Biochemist: The target is the MGS-like domain of the carbamoyl phosphate synthase large chain from Streptococcus pyogenes.

Target sequence: SHLSEFGQIVFTIADDSKAEALSLARRFKAIGYQIMATQGTAAYFAEQGLSACLVGKIGDAANDIPTLVRHGHVQAIVNTVGIKRTADKDGQMIRSSAIEQGVPLFTALDTAKAMLTVLESRCFNIEAI

Starting minibinder: MNKNEKQILRVTVKVSKEEGGEPVKTNILETDVTGMSKREKLKELHYLLIKGFSIAESVMIDKGLKYKEVKLGDETPNPKLRQ

Here is the predicted structure of the unmutated complex.
Amino acid sequence: SHLSEFGQIVFTIADDSKAEALSLARRFKAIGYQIMATQGTAAYFAEQGLSACLVGKIGDAANDIPTLVRHGHVQAIVNTVGIKRTADKDGQMIRSSAIEQGVPLFTALDTAKAMLTVLESRCFNIEAI
Amino acid sequence: MNKNEKQILRVTVKVSKEEGGEPVKTNILETDVTGMSKREKLKELHYLLIKGFSIAESVMIDKGLKYKEVKLGDETPNPKLRQ
């Protein structure tokens, strides 16, 4: 598929965190990332006016996480576990895929928020050797 | 314009329990950006920062630390946590 210049951020967010995650997803999109999300998260984002591309379940042919990661465009996955810590089969598969493929995984929205502050600043150091 | 100069993009991640304290972890991430356009360098910087924050989160979780604030200044800030 044709992707944004910066690549994709995948969101799979527990219900109690979806509102905060939406704020972060809007900020990533404003920078230039394509927002991808699992079904429940994407539905929530869409209700609030943020269109995200749907991530297919592992094993689906077109857009599952292993396929997207193999294409090399997923830059990060943001995944939270709900307060009750109820097992989430889809979330576990997404986390396993991130580990296998070496994709940065964030399980705390505070980390993603701090990261956005830095990315939005566009500060960096370059050294000549 | 000197195309023979080697250019290295470096991100240093330091995680400490207290502001100004000794880091419990330091990681240096580097990538060769020689010959890249400004746009390509920006994409590489984003990648290194994302990776750096992922490392910092892993350390904070392992050590039971919480991220408290990010300050913007003359240099890219390292993540710092206070307990």
């Amino acid at each position: 598929s044709h992707l944004s210049e910066f690549g994709q951020i995948v969101f799979t967010i527990a219900d109690d965190s979806k509102a905060e995650a939406l704020s972060l997803a809007r900020r990533f999109k404003a920078i230039g990332y394509q927002i991808m999300a699992t079904q429940g998260t994407a539905a929530y984002f869409a209700e609030q006016g943020l269109s995200a591309c749907l991530v297919g379940k592992i094993g689906d042919a077109a857009n599952d996480i292993p396929t997207l990661v193999r294409h090399g465009h997923v830059q990060a996955i943001v995944n939270t576990v709900g307060i009750k810590r109820t097992a989430d089969k889809d979330g576990q598969m997404i986390r396993s895929s991130a580990i296998e493929q070496g994709v940065p995984l964030f399980t705390a929205l505070d980390t993603a928020k701090a990261m956005l502050t830095v990315l939005e600043s566009r500060c960096f150091n370059i050294e000549a050797i | 314009m000197n195309k023979n100069e080697k250019q290295i993009l470096r991100v240093t991640v330091k995680v400490s329990k207290e502001e100004g304290g000794e880091p419990v972890k330091t990681n240096i991430l580097e990538t060769d950006v020689t010959g890249m356009s400004k746009r390509e360098k920006l994409k590489e910087l984003h990648y290194l920062l994302i990776k750096g924050f992922s490392i910092a989160e892993s350390v904070m979780i392992d050590k039971g630390l919480k991220y408290k604030e990010v300050k913007l200044g003359d240099e890219t800030p390292n993540p710092k946590l206070r307990q």

Structural biologist: Every structure and binding effect we discuss is predicted, with nothing measured.

Biochemist: Quick sanity check on binder isoleucine 50 to phenylalanine with glutamate 57 to lysine: gain, loss, or wash?

Structural biologist: A large predicted loss, so the start remains the running best. Ile50 sits among the target's Tyr33, Pro104, Phe106, Met115 and Leu119, while Glu57 hydrogen-bonds to its Thr107, Ala108 and Thr111. The variant cannot be placed reliably. Crowding or lost hydrogen bonds could be responsible.

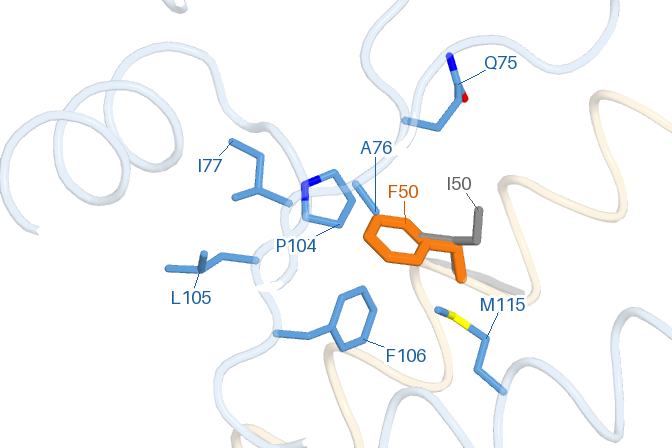
Isoleucine 50 (gray) to phenylalanine (orange), overlaid on the earlier pose, with target residues including Pro104, Phe106 and Met115 in blue. These views use one predicted model apiece and draw its polar contacts as dashes; the text follows the consensus of the predictions, so the two can differ.

Biochemist: If proline 77 to histidine and proline 79 to leucine went into the binder, would the complex be more or less stable?

Structural biologist: More stable, by prediction, and both carry forward. Neither strand proline has a steady target contact, whereas His77 meets the target's Val118 and Leu79 its Ala114. Binder Arg82 also gains a salt bridge to target Glu20. Covering more nonpolar surface may help, though neither mutation can take sole credit.

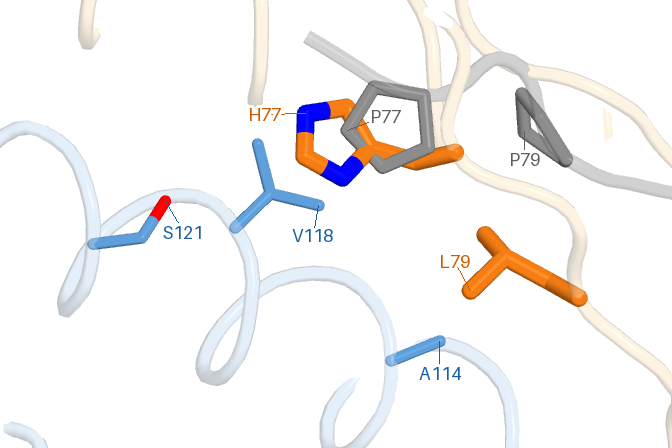
Proline 77 to histidine and proline 79 to leucine, with target Ala114, Val118 and Ser121.

Biochemist: Does isoleucine 8 to leucine with arginine 82 to tyrosine weaken or strengthen the association?

Structural biologist: Neither, in the model, so the running best stays. Binder position 8 loses a faint contact with target Ile129, Tyr82 gives up the arginine's salt bridges to target Glu20 and Asp110, and the pose shifts. Those bridges from a binder loop appear dispensable.

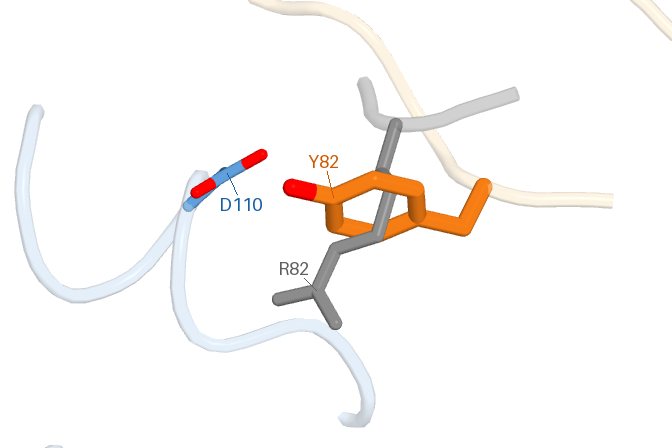
Arginine 82 to tyrosine near target Asp110, with the old binder overlaid on the new pose.

Biochemist: Tell me whether glutamate 75 to aspartate leaves binding better or worse than the running best.

Structural biologist: Neither; predicted binding is about equal, and Glu75 stays. The shorter aspartate loses the salt bridge to target Arg122 and the binder shifts, suggesting that this pair adds little overall.

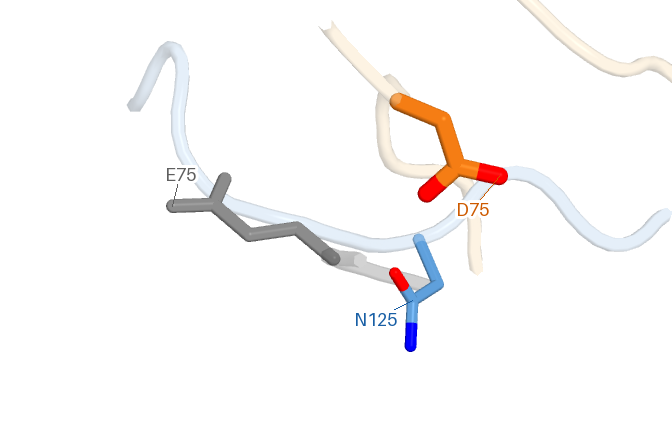
Glutamate 75 to aspartate near target Asn125, with the old binder overlaid on the new pose.

Biochemist: Quick check on tyrosine 47 to lysine: gain, loss, or wash?

Structural biologist: A predicted gain, and it joins the running best. On the binder's helix, both side chains only graze target Gln75, so the contacts don't explain the improvement.

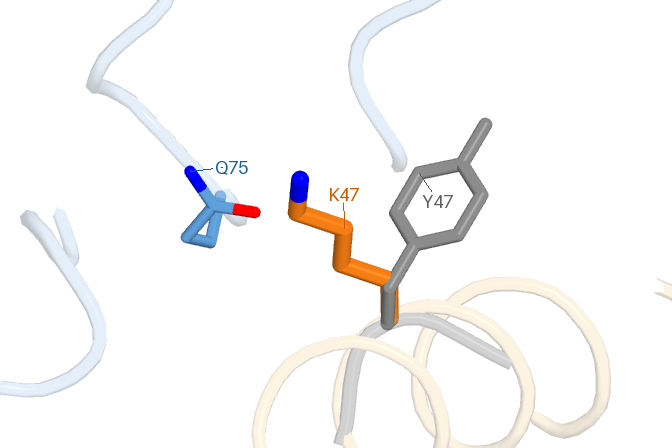
Tyrosine 47 to lysine beside target Gln75.

Biochemist: With lysine 68 to alanine, would the complex be more or less stable?

Structural biologist: Much more stable in the prediction, so Ala68 is kept. The lysine brushes target Thr111 from a binder strand, while alanine makes no lasting contact. Meanwhile, binder Glu57 gains a hydrogen bond to target Thr107, and binder Leu79 moves from target Ala114 to Thr111. Removing a long, charged side chain may let these neighbours settle.

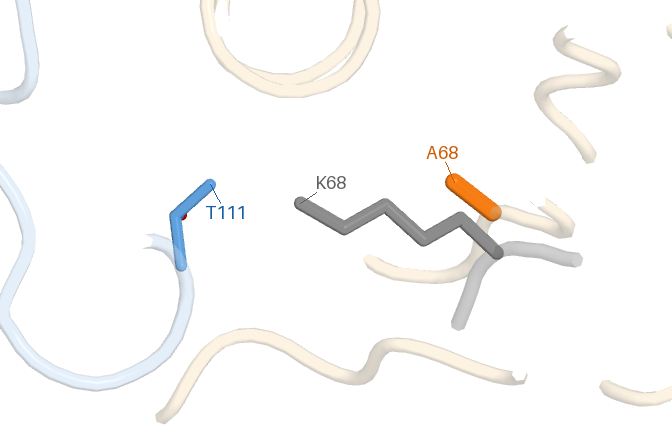
Lysine 68 to alanine beside target Thr111.

Biochemist: Does histidine 46 to methionine weaken or strengthen the association?

Structural biologist: It is predicted to do neither, and His46 stays. Both residues lie against the target's Phe6, Tyr33 and Leu119. Methionine loses the hydrogen bond to Tyr33 but reaches target Cys123, plausibly an even trade.

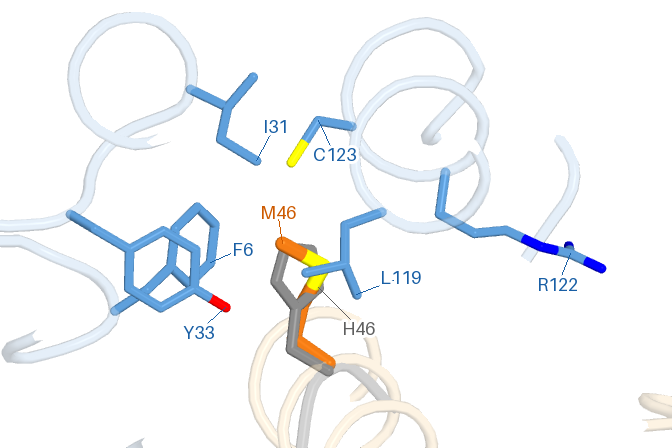
Histidine 46 to methionine among target Phe6, Tyr33, Leu119 and Cys123.

Biochemist: Tell me whether phenylalanine 53 to lysine makes binding better or worse.

Structural biologist: Far worse, as computed, so Phe53 stays. Its ring reaches from the binder's helix to the target's Phe106, Thr111, Ala114, Met115 and Val118. Lysine loses Thr111 and Val118, and binder Glu57 drops a hydrogen bond to target Thr107. Burying a charge in this largely hydrophobic patch is probably costly.

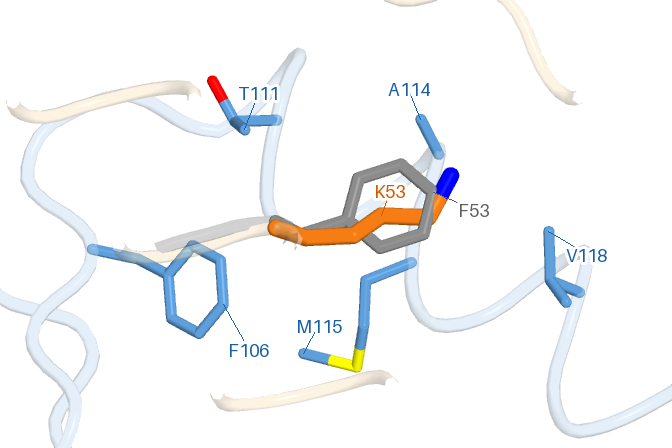
Phenylalanine 53 to lysine among target Phe106, Thr111, Ala114, Met115 and Val118.

Biochemist: And glutamate 57 to tryptophan: gain, loss, or wash?

Structural biologist: A large predicted loss, so Glu57 stays. It hydrogen-bonds to the target's backbone at Thr107 and Ala108 and to the side chains of Thr107 and Thr111. Tryptophan bonds only to Thr107, and binder Phe53 and Arg82 lose contacts too. A bulky ring presumably cannot replace a carboxylate that accepts hydrogen bonds from several directions.

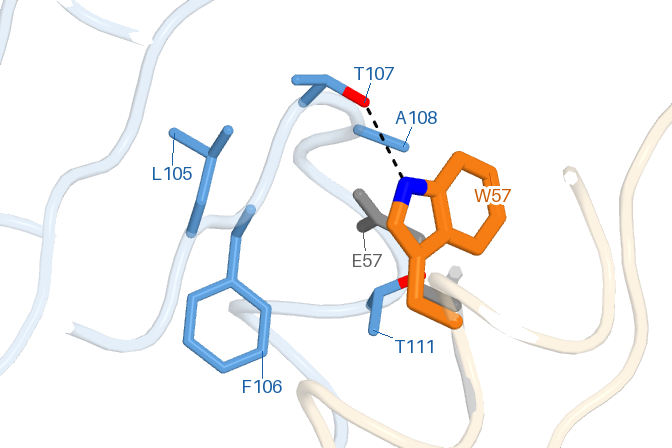
Glutamate 57 to tryptophan near target Phe106, Thr107, Ala108 and Thr111.

Biochemist: If lysine 51 to phenylalanine went in, would the complex be more or less stable?

Structural biologist: About equally stable in the model, and it isn't kept. Either side chain merely skims target Pro104, so the ring seems to find little to cover.

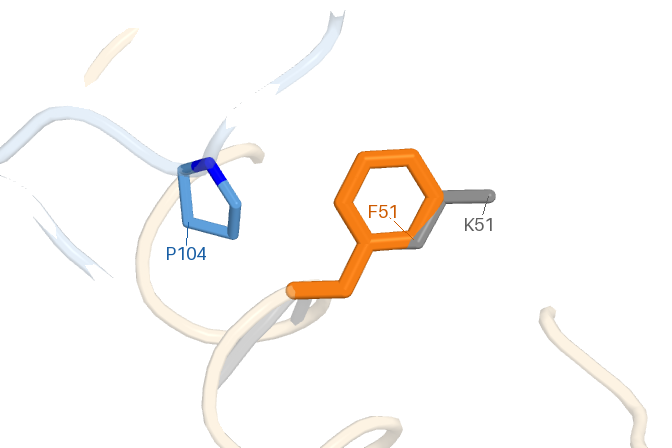
Lysine 51 to phenylalanine beside target Pro104.

Biochemist: Does leucine 42 to isoleucine weaken or strengthen the association?

Structural biologist: Neither, by prediction, so Leu42 remains. Isoleucine keeps the contact with target Phe6 and adds Phe124 and Ile126, while binder His46 gains a hydrogen bond to target Arg122's backbone. The extra contacts bring no evident benefit.

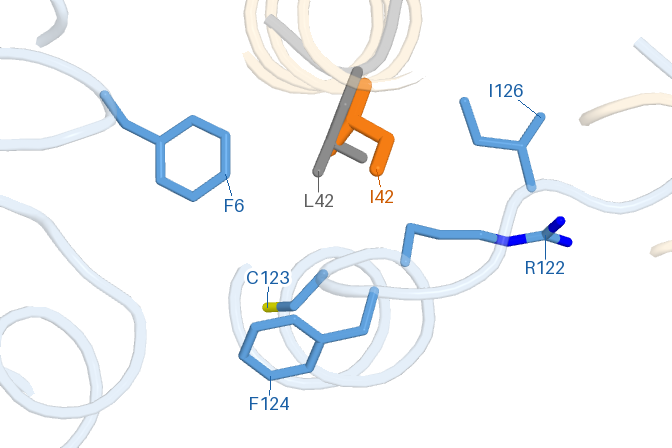
Leucine 42 to isoleucine among target Phe6, Phe124 and Ile126.

Biochemist: Tell me whether leucine 49 to arginine binds better or worse than the running best.

Structural biologist: Worse, as modelled, and Leu49 stays. Leucine rests on Val118 and Leu119 of a target helix. Arginine loses Val118 and approaches target Arg122, while binder His46 parts from target Tyr33. Charge repulsion and poorer hydrophobic packing probably both contribute.

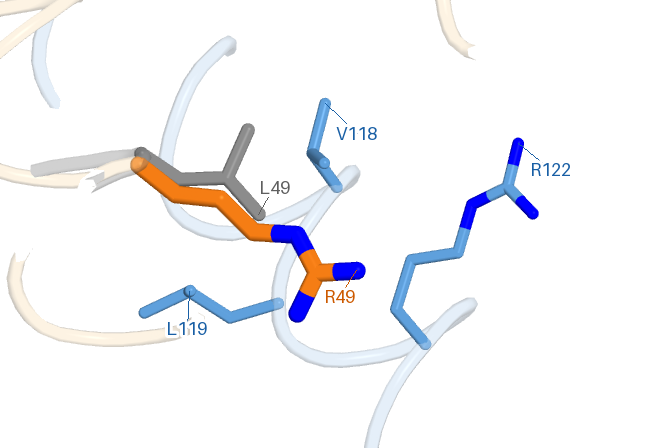
Leucine 49 to arginine near target Val118, Leu119 and Arg122.

Biochemist: Quick check on lysine 51 to tyrosine: gain, loss, or wash?

Structural biologist: A predicted wash, leaving Lys51 in place. Tyrosine lies more fully against target Pro104 than lysine does, but as with phenylalanine, an aromatic ring here seems to add little.

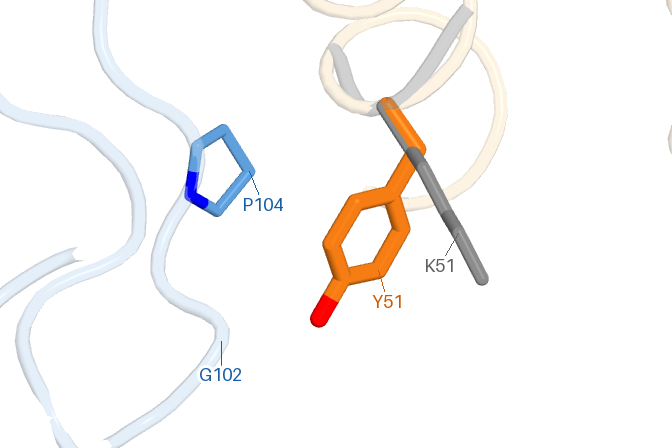
Lysine 51 to tyrosine near target Gly102 and Pro104.

Biochemist: Would isoleucine 50 to threonine plus isoleucine 61 to leucine make the complex more or less stable?

Structural biologist: About equally stable, as computed, and neither carries forward. Thr50 keeps the target's Pro104, Phe106 and Met115 but loses Tyr33 and Leu119. Either residue at binder position 61 just brushes target Thr107. Position 50 apparently tolerates something smaller, at least in this pairing.

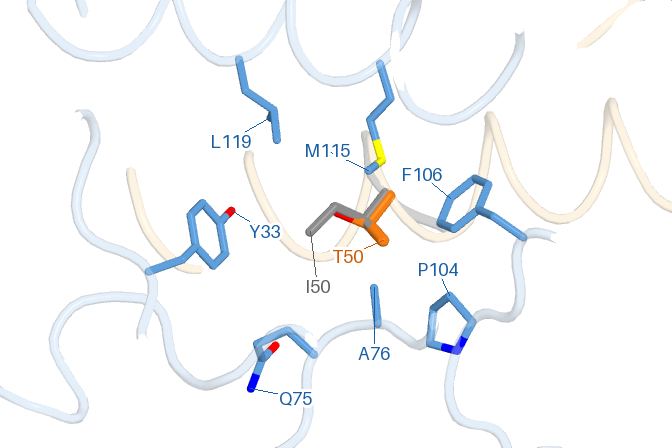
Isoleucine 50 to threonine among target Tyr33, Pro104, Phe106, Met115 and Leu119.

Biochemist: Does lysine 38 to glutamate with glutamate 57 to alanine weaken or strengthen the association?

Structural biologist: It weakens the predicted association, so both are dropped. Glu38 loses the lysine's salt bridge to target Glu127 and its contact with Ile126. Ala57 still touches target Thr111 but makes none of the glutamate's hydrogen bonds. That fits the other designs altering position 57, although either mutation could contribute here.

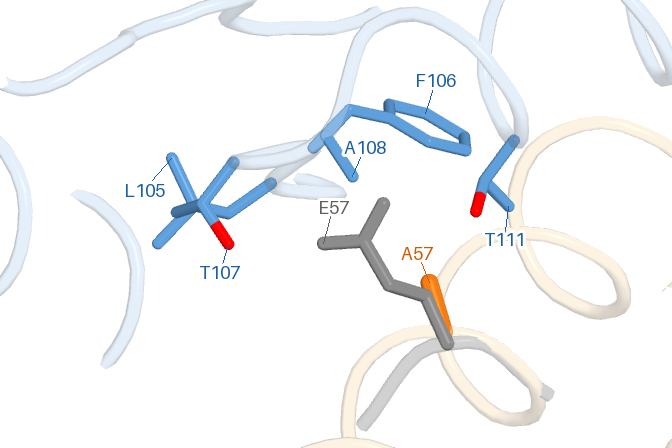
Glutamate 57 to alanine near target Phe106, Thr107, Ala108 and Thr111.

Biochemist: Tell me whether histidine 77 to phenylalanine leaves binding better or worse.

Structural biologist: Neither; expected binding is about equal, and His77 stays. Both rings rest against target Val118, which suggests that histidine's polar atoms are not essential there.

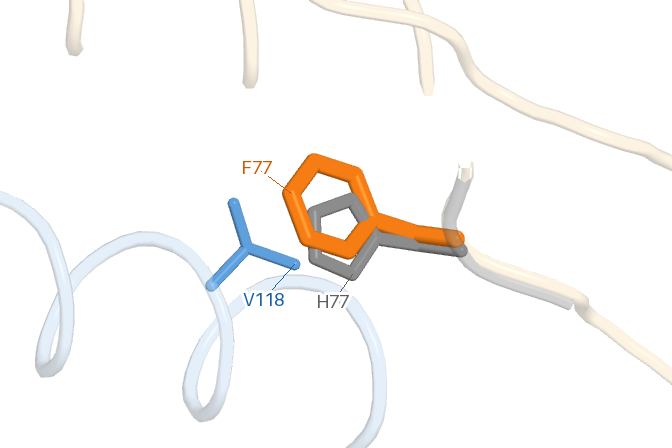
Histidine 77 to phenylalanine beside target Val118.

Biochemist: Which design comes out best overall?

Structural biologist: The one combining tyrosine 47 to lysine, lysine 68 to alanine, proline 77 to histidine and proline 79 to leucine. It is predicted to bind far better than the start, with a confidently modelled interface.

Its sequence: MNKNEKQILRVTVKVSKEEGGEPVKTNILETDVTGMSKREKLKELHKLLIKGFSIAESVMIDKGLKYAEVKLGDETHNLKLRQ

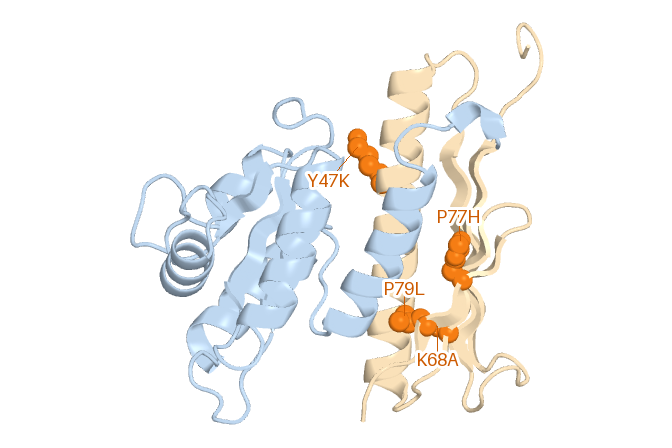
The whole final complex, with the target pale blue, the binder pale orange and the side chains that differ from the start as orange spheres.

Biochemist: So what does this target want from a binder?

Structural biologist: The predictions favor a helix laying hydrophobic side chains across the target's Phe106, Met115, Val118 and Leu119. On the binder, that means an aromatic ring at 53, a nonpolar residue like leucine at 49, and isoleucine or perhaps something smaller at 50. Next to them, the predictions favor glutamate at 57, bonding to the target's loop at Thr107 and Ala108. Toward target Phe6, binder position 42 accepts leucine or isoleucine, and 46 histidine or methionine.

Around that core, they favor a small alanine at 68, lysine over tyrosine at 47, and a ring at 77 together with leucine at 79 in place of prolines. They argue against positive charge at 49 or 53 and against replacing Glu57, while aromatic rings at 51 and the outlying salt bridges from 75 and 82 appear to matter little.